Side-chain recognition between a minibinder and ribosomal RNA small subunit methyltransferase E

The starting design is a three-helix minibinder of 64 residues, modelled against ribosomal RNA small subunit methyltransferase E from Campylobacterales. Every structure and outcome described here is computed, and none has been measured in a laboratory.

Target sequence: MQFVYSSEASLETIKVEGDIYKYLFKARREKIGSTVFFRNLKNNFIYSYEIFDISKKDANLRLIKKEEKIVEANNKLHIIWAIVDPKTIEKQLPYLNEIGVDKITFFYADYSQKNFKLNIEKFEKILINSSQQCGRSSIIKLEIIASLDEVLTSYKDSFVFNFSNNHINDKKDIKSIIVGCEGGFSPKELEKFTEEKTVGINSNLILRSETAVTTIAAKLIV

Starting design: QREIAFMAFYDELMRRNPGVRNMDQLEKAARDDIKDITDPDDEGDRKFARDLFQAFKDLYRFFN

Here is the predicted structure of the unmutated complex.
């Protein structure tokens, strides 16, 4: 169920103006008596507002229904993603959000470019728009950790995605998984992984990092 | 708020225009869509139209 994000969702009356006004009344062509769904994404409630007047520049909406409605994937997956080009991440976030990834932790791997700076605020805006479109009641949780060593300390039970005879399809209970950047893992990083915690896919094709993340998400969530 | 709204506008544009394959086609679809929702005699709408058109181009370049 598609919704409009607003931090004011839950108030008895909302005055919409500016870009949201144009979106609702010019692009979506809503009219008096229409019901529009809002979420604030701070709680699990979806709010139904009725449009009761429309002016040239704004409109007033009144709350008619409040319902706790969780729209999430059934399986929670935590992706631990070695930092790649931020533009690559930004392009992939809507797909990962629709698939239902619960959390992404970014970290600087040995082969990550150290000058890549992640703009978490921008990622969140992309995720909010994605959730508005697909009806997800949350956005992917985002975290940055400085190094693989800190990742392994914080997430001791994580698997790692790499070439392996242990195929991801044979592991039903993977809750978190580490994925490499464009250059893969360094020899020093590879020494930190155990065979028991390493999984791969049944394919000889080499995947780009973002393709790997999306494939993993689809196989483990969907 | 404007960034989220403009992304939503872009998604609506592309949903209505699944045949867009290049910037020229994007610009044509964008102009038609913006014309339907703005009043050319209103200065605020002219500014909105310019800002949204630029956002459509920027988002298209980003995703394609």
């Amino acid at each position: 169920m598609q919704f409009v994000y607003s931090s004011e969702a839950s108030l008895e009356t909302i005055k919409v103006e500016g870009d949201i006004y144009k979106y609702l009344f010019k692009a979506r062509r809503e009219k008096i008596g229409s019901t529009v769904f809002f979420r604030n994404l701070k709680n699990n409630f979806i709010y139904s507002y009725e449009i009761f007047d429309i002016s040239k520049k704004d409109a007033n909406l009144r709350l008619i229904k409040k319902e706790e409605k969780i729209v999430e994937a059934n399986n929670k997956l935590h992706i631990i993603w070695a930092i790649v080009d931020p533009k690559t991440i930004e392009k992939q976030l809507p797909y990962l959000n629709e698939i239902g990834v619960d959390k992404i932790t970014f970290f600087y791997a040995d082969y990550s470019q150290k000058n890549f700076k992640l703009n978490i605020e921008k990622f969140e805006k992309i995720l909010i728009n994605s959730s508005q479109q697909c009806g997800r009641s949350s956005i992917i949780k985002l975290e940055i950790i400085a190094s693989l060593d800190e990742v392994l300390t914080s997430y001791k039970d994580s698997f790692v995605f790499n070439f392996s005879n242990n195929h991801i399809n044979d592991k039903k209970d993977i809750k978190s998984i580490i994925v490499g950047c464009e250059g893969g893992f360094s020899p020093k990083e590879l020494e930190k992984f155990t065979e028991e915690k390493t999984v791969g896919i049944n394919s000889n094709l080499i995947l780009r990092s973002e393709t790997a993340v999306t494939t993993i998400a689809a196989k483990l969530i969907v | 708020q404007r960034e989220i709204a403009f992304m939503a506008f872009y998604d609506e544009l592309m949903r209505r225009n699944p045949g867009v394959r290049n910037m020229d086609q994007l610009e044509k679809a964008a102009r038609d869509d913006i014309k339907d929702i703005t009043d050319p005699d209103d200065e605020g709408d002219r500014k909105f139209a310019r800002d949204l058109f630029q956002a459509f181009k920027d988002l298209y370049r980003f995703f394609n």

Helix 1 supplies most of the interface. Binder Ile4 and Met7 lie against the target helix that includes Lys125 and Asn129, while binder Ala8 and Phe9 meet target Tyr23. Polar contacts surround this nonpolar group: binder Arg2 and Glu3 pair with target Asp19 and Lys125, and binder Asp11 and Arg15 hydrogen-bond to target Asn129 and Gln133, respectively.

From helix 2, binder Ile37 rests on target Lys26. From helix 3, binder Asp45 and Phe48 meet target Lys22, and binder Phe62 and Phe63 reach a patch around target Lys91. Each step edits the incumbent, the best design so far, and is judged against it.

1. The M7Y variant is predicted to bind the target worse. Binder Met7, on helix 1, lies against target Lys125, Ile126 and Asn129, whereas the tyrosine variant has no reliable placement on the target. A flexible thioether chain can plausibly follow this helical surface where a rigid phenol ring cannot. The starting design remains the incumbent.

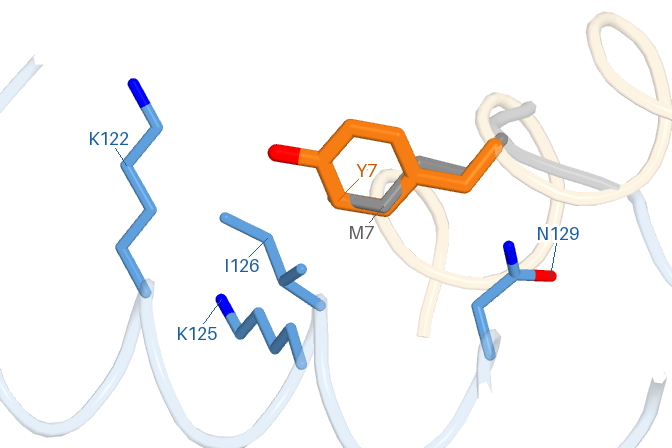
M7Y is shown beside target Lys122, Lys125, Ile126 and Asn129, with the old side chain in gray, the new one in orange and target residues in blue. These views use one predicted model apiece and draw its polar contacts as dashes; the text counts only contacts that most of the models share.

2. With D11L, modelled engagement with the target fades. Binder Asp11, on helix 1, hydrogen-bonds to target Asn129 and touches Gln133. The variant's structure is too uncertain to read, but a leucine side chain cannot form that bond, and it probably suits these amide neighbours poorly. Asp11 stays.

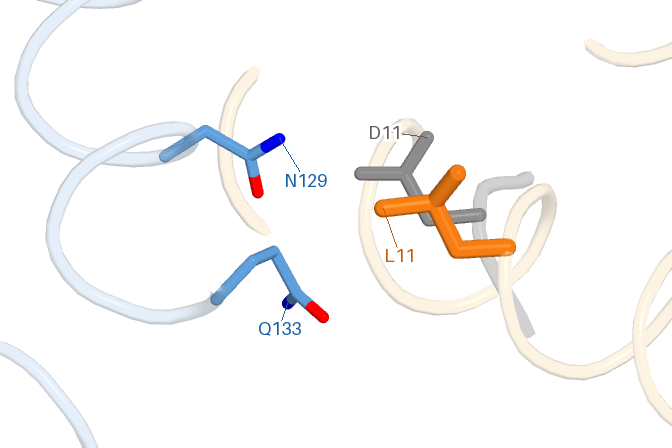
D11L is shown with target Asn129 and Gln133.

3. F48W has essentially no predicted effect on binding. Binder Phe48, on helix 3, rests against target Lys22. Tryptophan keeps that contact and adds a hydrogen bond to target Asp19, while elsewhere binder Ile4 loses touch with target Tyr5. Gain and loss may cancel, or the new bond may be worth little more than the bonds to water it replaces. The edit is not carried forward.

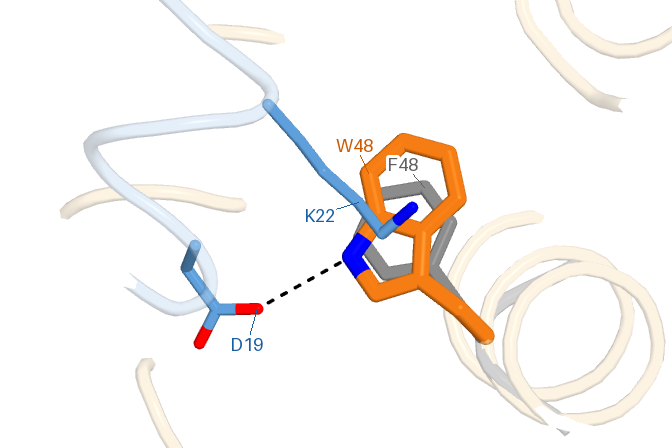
F48W is shown with target Asp19 and Lys22.

4. Q1Y/D45N renders the design a weaker binder in the prediction. Binder Gln1, at the N-terminus, only grazes target Tyr5 and Ile20, while Asp45 on helix 3 forms a salt bridge with target Lys22. No dependable complex emerges for the variant. Neutralizing that bridge is a reasonable explanation, although its effect cannot be separated from that of the new tyrosine. Neither edit is kept.

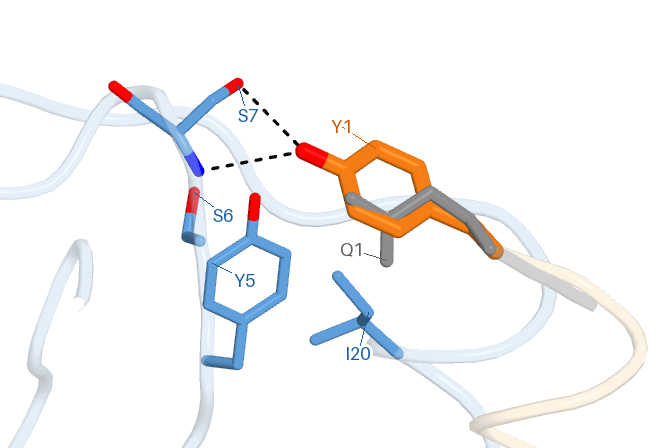
Q1Y is shown with target Tyr5, Ser6, Ser7 and Ile20.

5. Following F9V, computed binding to the target is reduced. Binder Phe9 extends from helix 1 across target Lys22, Tyr23 and Ala27. Valine's contacts cannot be assigned with confidence, but its short, branched side chain probably covers less of this surface, and it is also less at home in a helix. Phe9 is retained.

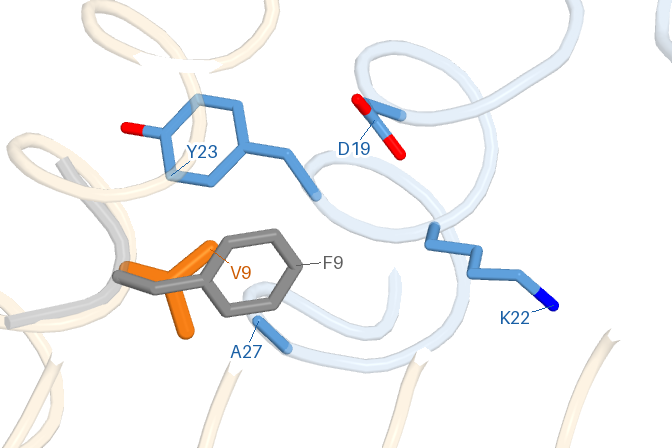
F9V is shown with target Asp19, Lys22, Tyr23 and Ala27.

6. For the I4Q variant, the interface is predicted to be weaker. Binder Ile4, on helix 1, nestles among target Tyr5, Lys125, Ile128 and Asn129. The glutamine variant finds no convincing docked position. The target's ring and aliphatic carbons presumably favor a hydrocarbon partner over an amide, which is costly to strip of water. The incumbent stands.

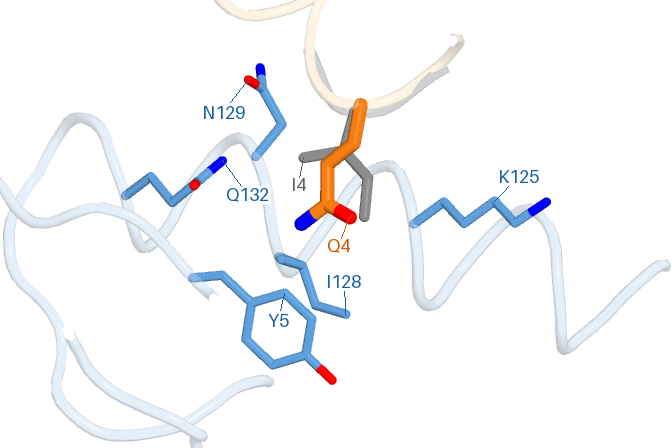
I4Q is shown with target Tyr5, Lys125, Ile128, Asn129 and Gln132.

7. The A8Y variant is expected to bind the target far worse. Binder Ala8, in the middle of helix 1, touches target Tyr23 and has a backbone hydrogen bond with target Asn129. With tyrosine, the arrangement of the complex is uncertain. A broad, rigid ring may be unable to fit here without displacing the helix and its other contacts. The edit is dropped.

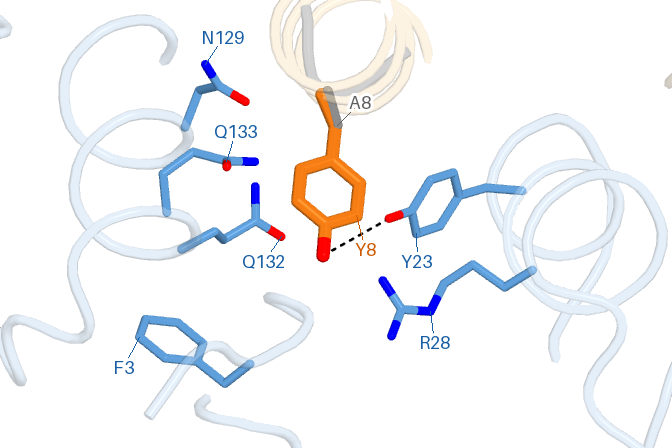
A8Y is shown with target Phe3, Tyr23, Arg28, Asn129, Gln132 and Gln133.

8. The F9P variant's predicted engagement with the target weakens. The edit removes the binder ring that covers target Lys22, Tyr23 and Ala27, and no trustworthy new contacts can be read. Proline also lacks the backbone NH needed within a helix, so distortion may contribute, but loss of the ring is the explanation it shares with valine. Phe9 again stays.

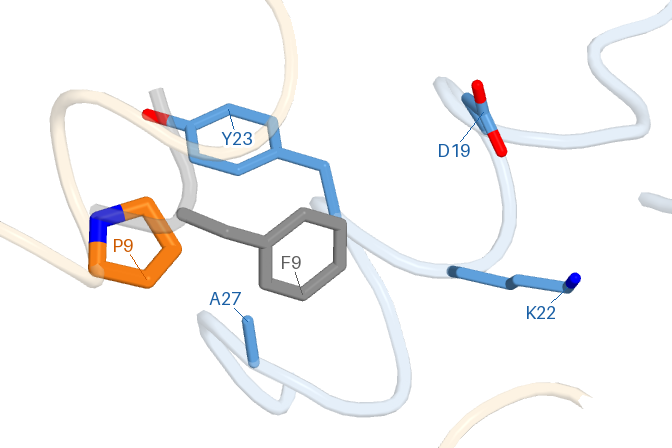
F9P is shown with target Asp19, Lys22, Tyr23 and Ala27.

9. The computed effect of I4Q/D11T on binding is unfavorable. The pair replaces binder Ile4, beside target Tyr5 and Ile128, and binder Asp11, bonded to target Asn129, and it leaves the binding mode unresolved. Since I4Q is already unfavorable alone, this step says little about threonine at position 11. Both edits are set aside.

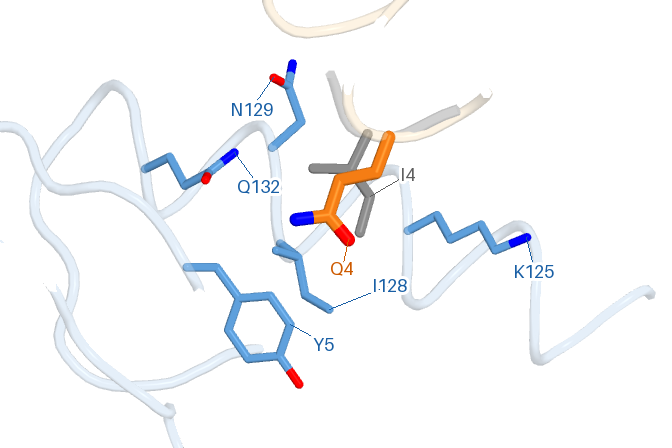
I4Q is shown among target Tyr5, Lys125, Ile128, Asn129 and Gln132.

10. A8Q/D11T makes the binder less potent, as modelled. In the incumbent, binder Ala8 meets target Tyr23, and Asp11 meets target Asn129 and Gln133; the variant cannot be placed securely. Glutamine may bury an amide without suitable partners, or threonine may fail to reproduce the carboxylate's hydrogen bond. Neither edit is tested alone, and neither is kept.

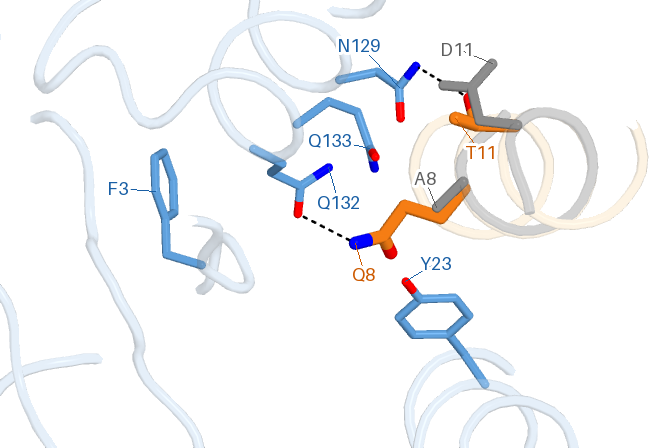
A8Q/D11T is shown with target Phe3, Tyr23, Asn129, Gln132 and Gln133.

11. After M7R/D11N, predicted binding is reduced. Binder Met7 lies along target Lys125 and Ile126, so arginine there could bring like charges together. Asparagine keeps roughly the shape of binder Asp11, the partner of target Asn129, but gives up its charge. Both edits make helix 1 more positive beside a lysine-bearing surface, though without a reliable structure repulsion remains a conjecture. The incumbent is unchanged.

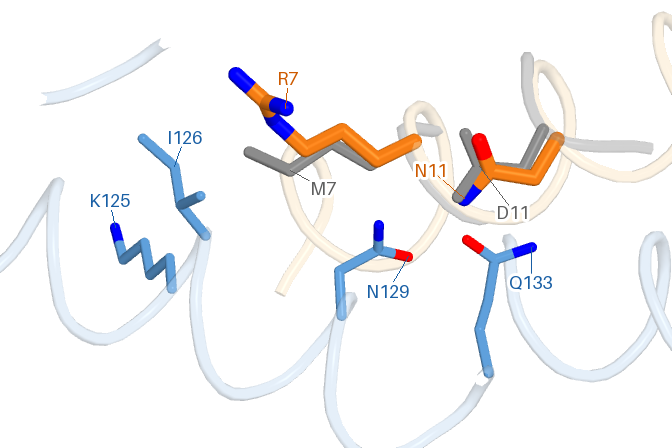
M7R/D11N is shown with target Lys125, Ile126, Asn129 and Gln133.

12. For the E3D/I4R variant, the modelled interface binds worse. Binder Glu3, on helix 1, both leans on target Lys125 and pairs with its charge, while binder Ile4 touches that lysine as well as target Tyr5 and Ile128. The variant's contacts are undetermined. Aspartate's shorter reach could strain the salt bridge, and arginine could put charge in a largely nonpolar site. The pair is discarded.

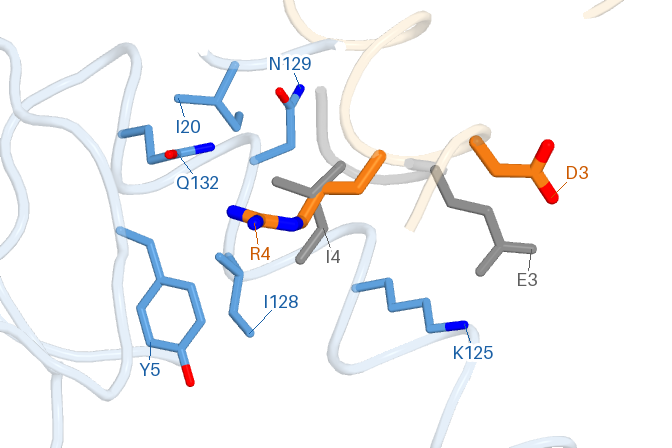
E3D/I4R is shown with target Tyr5, Ile20, Lys125, Ile128, Asn129 and Gln132.

13. The R2H/E12M variant is predicted to bind less well. On helix 1, binder Arg2 forms a salt bridge with target Asp19, and Glu12 merely brushes target Tyr23 and Arg28. The variant has no well-defined position on the target. Histidine, shorter and mostly neutral, would probably lose the bridge, but removing an acid near Arg28 may also matter. Neither edit goes forward.

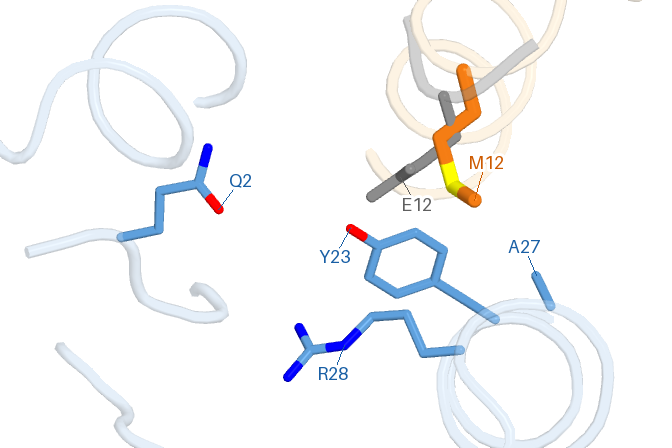
E12M is shown with target Gln2, Tyr23, Ala27 and Arg28.

14. With A8M, predicted engagement with the target intensifies greatly. Binder Ala8 touches target Tyr23; methionine keeps that contact and extends to target Val4, Ile20 and Gln132. The backbone hydrogen bond with target Asn129 disappears, as does the contact between binder Ile4 and target Tyr5. Filling a largely nonpolar pocket apparently outweighs both losses, and a slender, flexible chain may enter where tyrosine's ring cannot. The A8M variant becomes the incumbent.

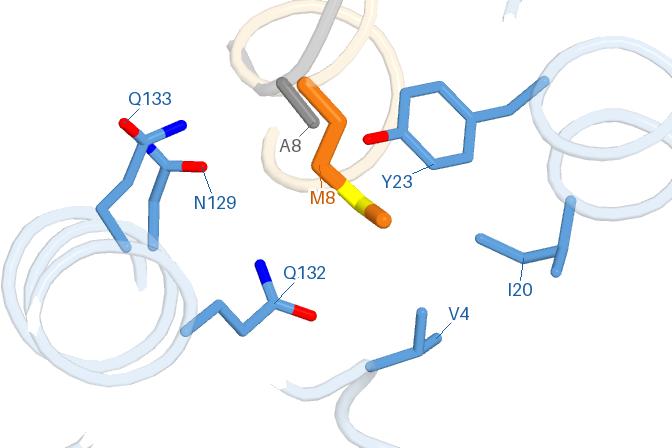
A8M is shown with target Val4, Ile20, Tyr23, Asn129, Gln132 and Gln133.

15. The modelled effect of M8S on binding is strongly unfavorable. Binder Ser8 still touches target Tyr23, restores the backbone hydrogen bond with target Asn129, and adds hydrogen bonds to Asn129 and Gln132. It no longer reaches target Val4 or Ile20. The new polar bonds seem a poor exchange for buried nonpolar surface, and Met8 is retained.

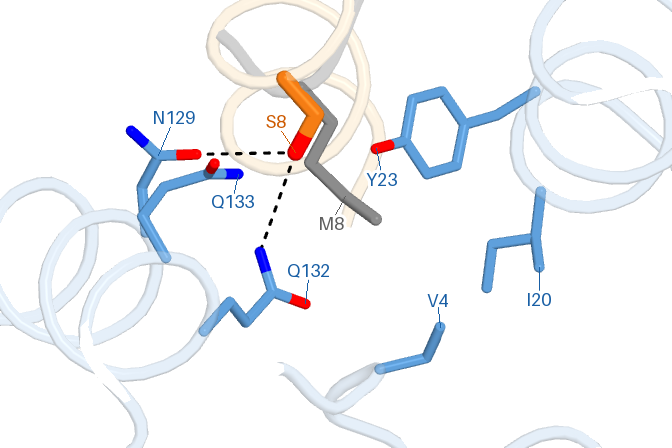
M8S is shown with target Val4, Ile20, Tyr23, Asn129, Gln132 and Gln133.

16. E3W/I4W is predicted to render the binder far less potent. In the incumbent, binder Glu3 pairs with target Lys125, and Ile4 sits against target Lys125 and Ile128. The variant yields no credible bound arrangement. Adjacent indoles probably crowd this end of helix 1, and the salt bridge is no longer possible, but the share of each edit is unknown. Both are rejected.

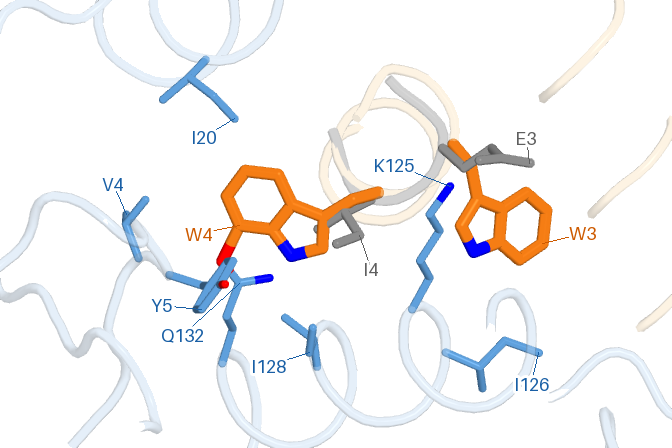
E3W/I4W is shown with target Val4, Tyr5, Ile20, Lys125, Ile126, Ile128 and Gln132.

17. Following F62L, computed binding is greatly enhanced. Binder Phe62, near the end of helix 3, lies against target Lys87, Glu90 and Lys91. Leucine keeps Lys87 and Glu90 but releases Lys91, and the neighbouring binder Phe63 gains a contact with target Pro94. The smaller side chain may let the helix end settle so that this ring meets the proline, although so modest a change only partly explains the size of the gain. The incumbent is now A8M/F62L.

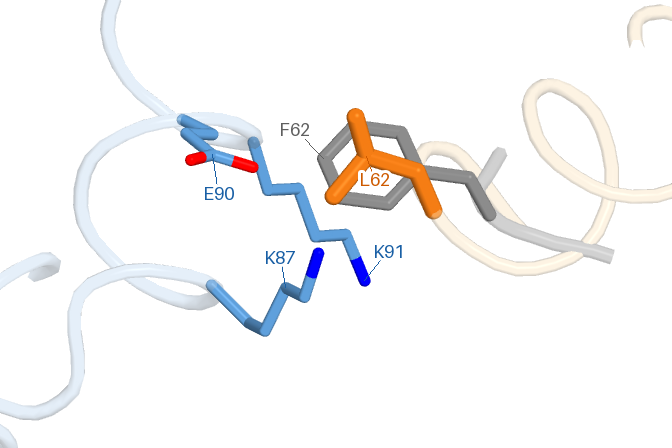
F62L is shown with target Lys87, Glu90 and Lys91.

18. For the Q1S/D33F variant, the interface is predicted to bind better. Neither binder Gln1 nor Asp33, on helix 2, holds a consistent target contact in the incumbent, and the new Ser1 and Phe33 only skim target Lys125 and Ala27, respectively. Salt bridges appear elsewhere, joining binder Asp36 to target Arg29 and binder Asp42 to target Lys57. The benefit may therefore be indirect, perhaps through a shift of helix 2 and the following loop, and it cannot be assigned to either edit. Both are carried forward.

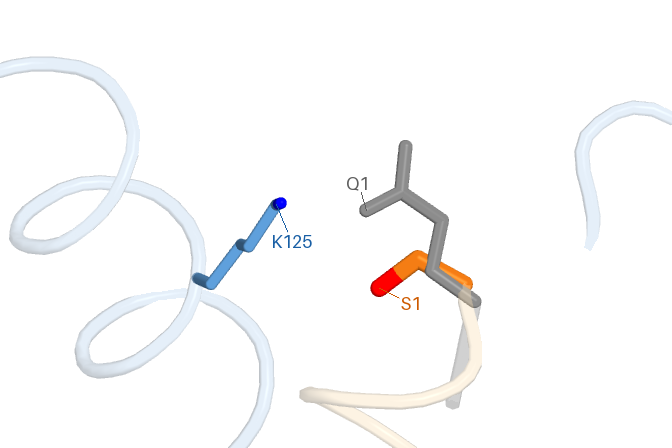
Q1S is shown with target Lys125.

The best design overall is Q1S/A8M/D33F/F62L. Its interface is modelled with confidence, and it is predicted to bind far better than the starting design.

Final design: SREIAFMMFYDELMRRNPGVRNMDQLEKAARDFIKDITDPDDEGDRKFARDLFQAFKDLYRLFN

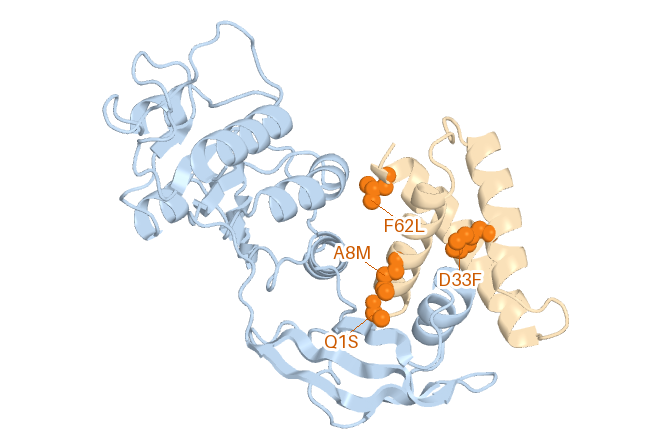
The whole final complex is shown with the target in pale blue, the binder in pale orange and the side chains that differ from the start as orange spheres.

Against this target, the predictions favor a helix 1 with closely fitted nonpolar side chains. Binder position 8 does best with methionine, long and flexible enough to reach target Val4 and Ile20 beside Tyr23. Around it, the preferred binder residues among those tried are Ile4 against target Ile128, Met7 against target Ile126, and Phe9 across target Lys22, Tyr23 and Ala27. At the end of helix 3, leucine is favored over phenylalanine at position 62, with binder Phe63 resting on target Lys91 and Pro94.

Around this core, the predictions favor polar complementarity, including binder Asp11 as a hydrogen-bond partner for target Asn129. The rim is mostly basic: in the final model, binder Glu3, Glu12, Asp36, Asp42 and Asp45 pair with target Lys125, Arg28, Arg29, Lys57 and Lys22, respectively, while binder Arg2 pairs with target Asp19. No step isolates the worth of any one of these bridges.

The predictions disfavor tyrosine at binder position 7 or 8, a small side chain at 8, glutamine at 4, valine or proline at 9, and leucine at 11. With less certainty about the cause, they also disfavor paired edits that bring arginine or tryptophan to the nonpolar face of helix 1 or remove a salt bridge. An added hydrogen bond is not enough to improve predicted binding at position 48, and at position 8 hydrogen bonds do not make up for lost nonpolar packing.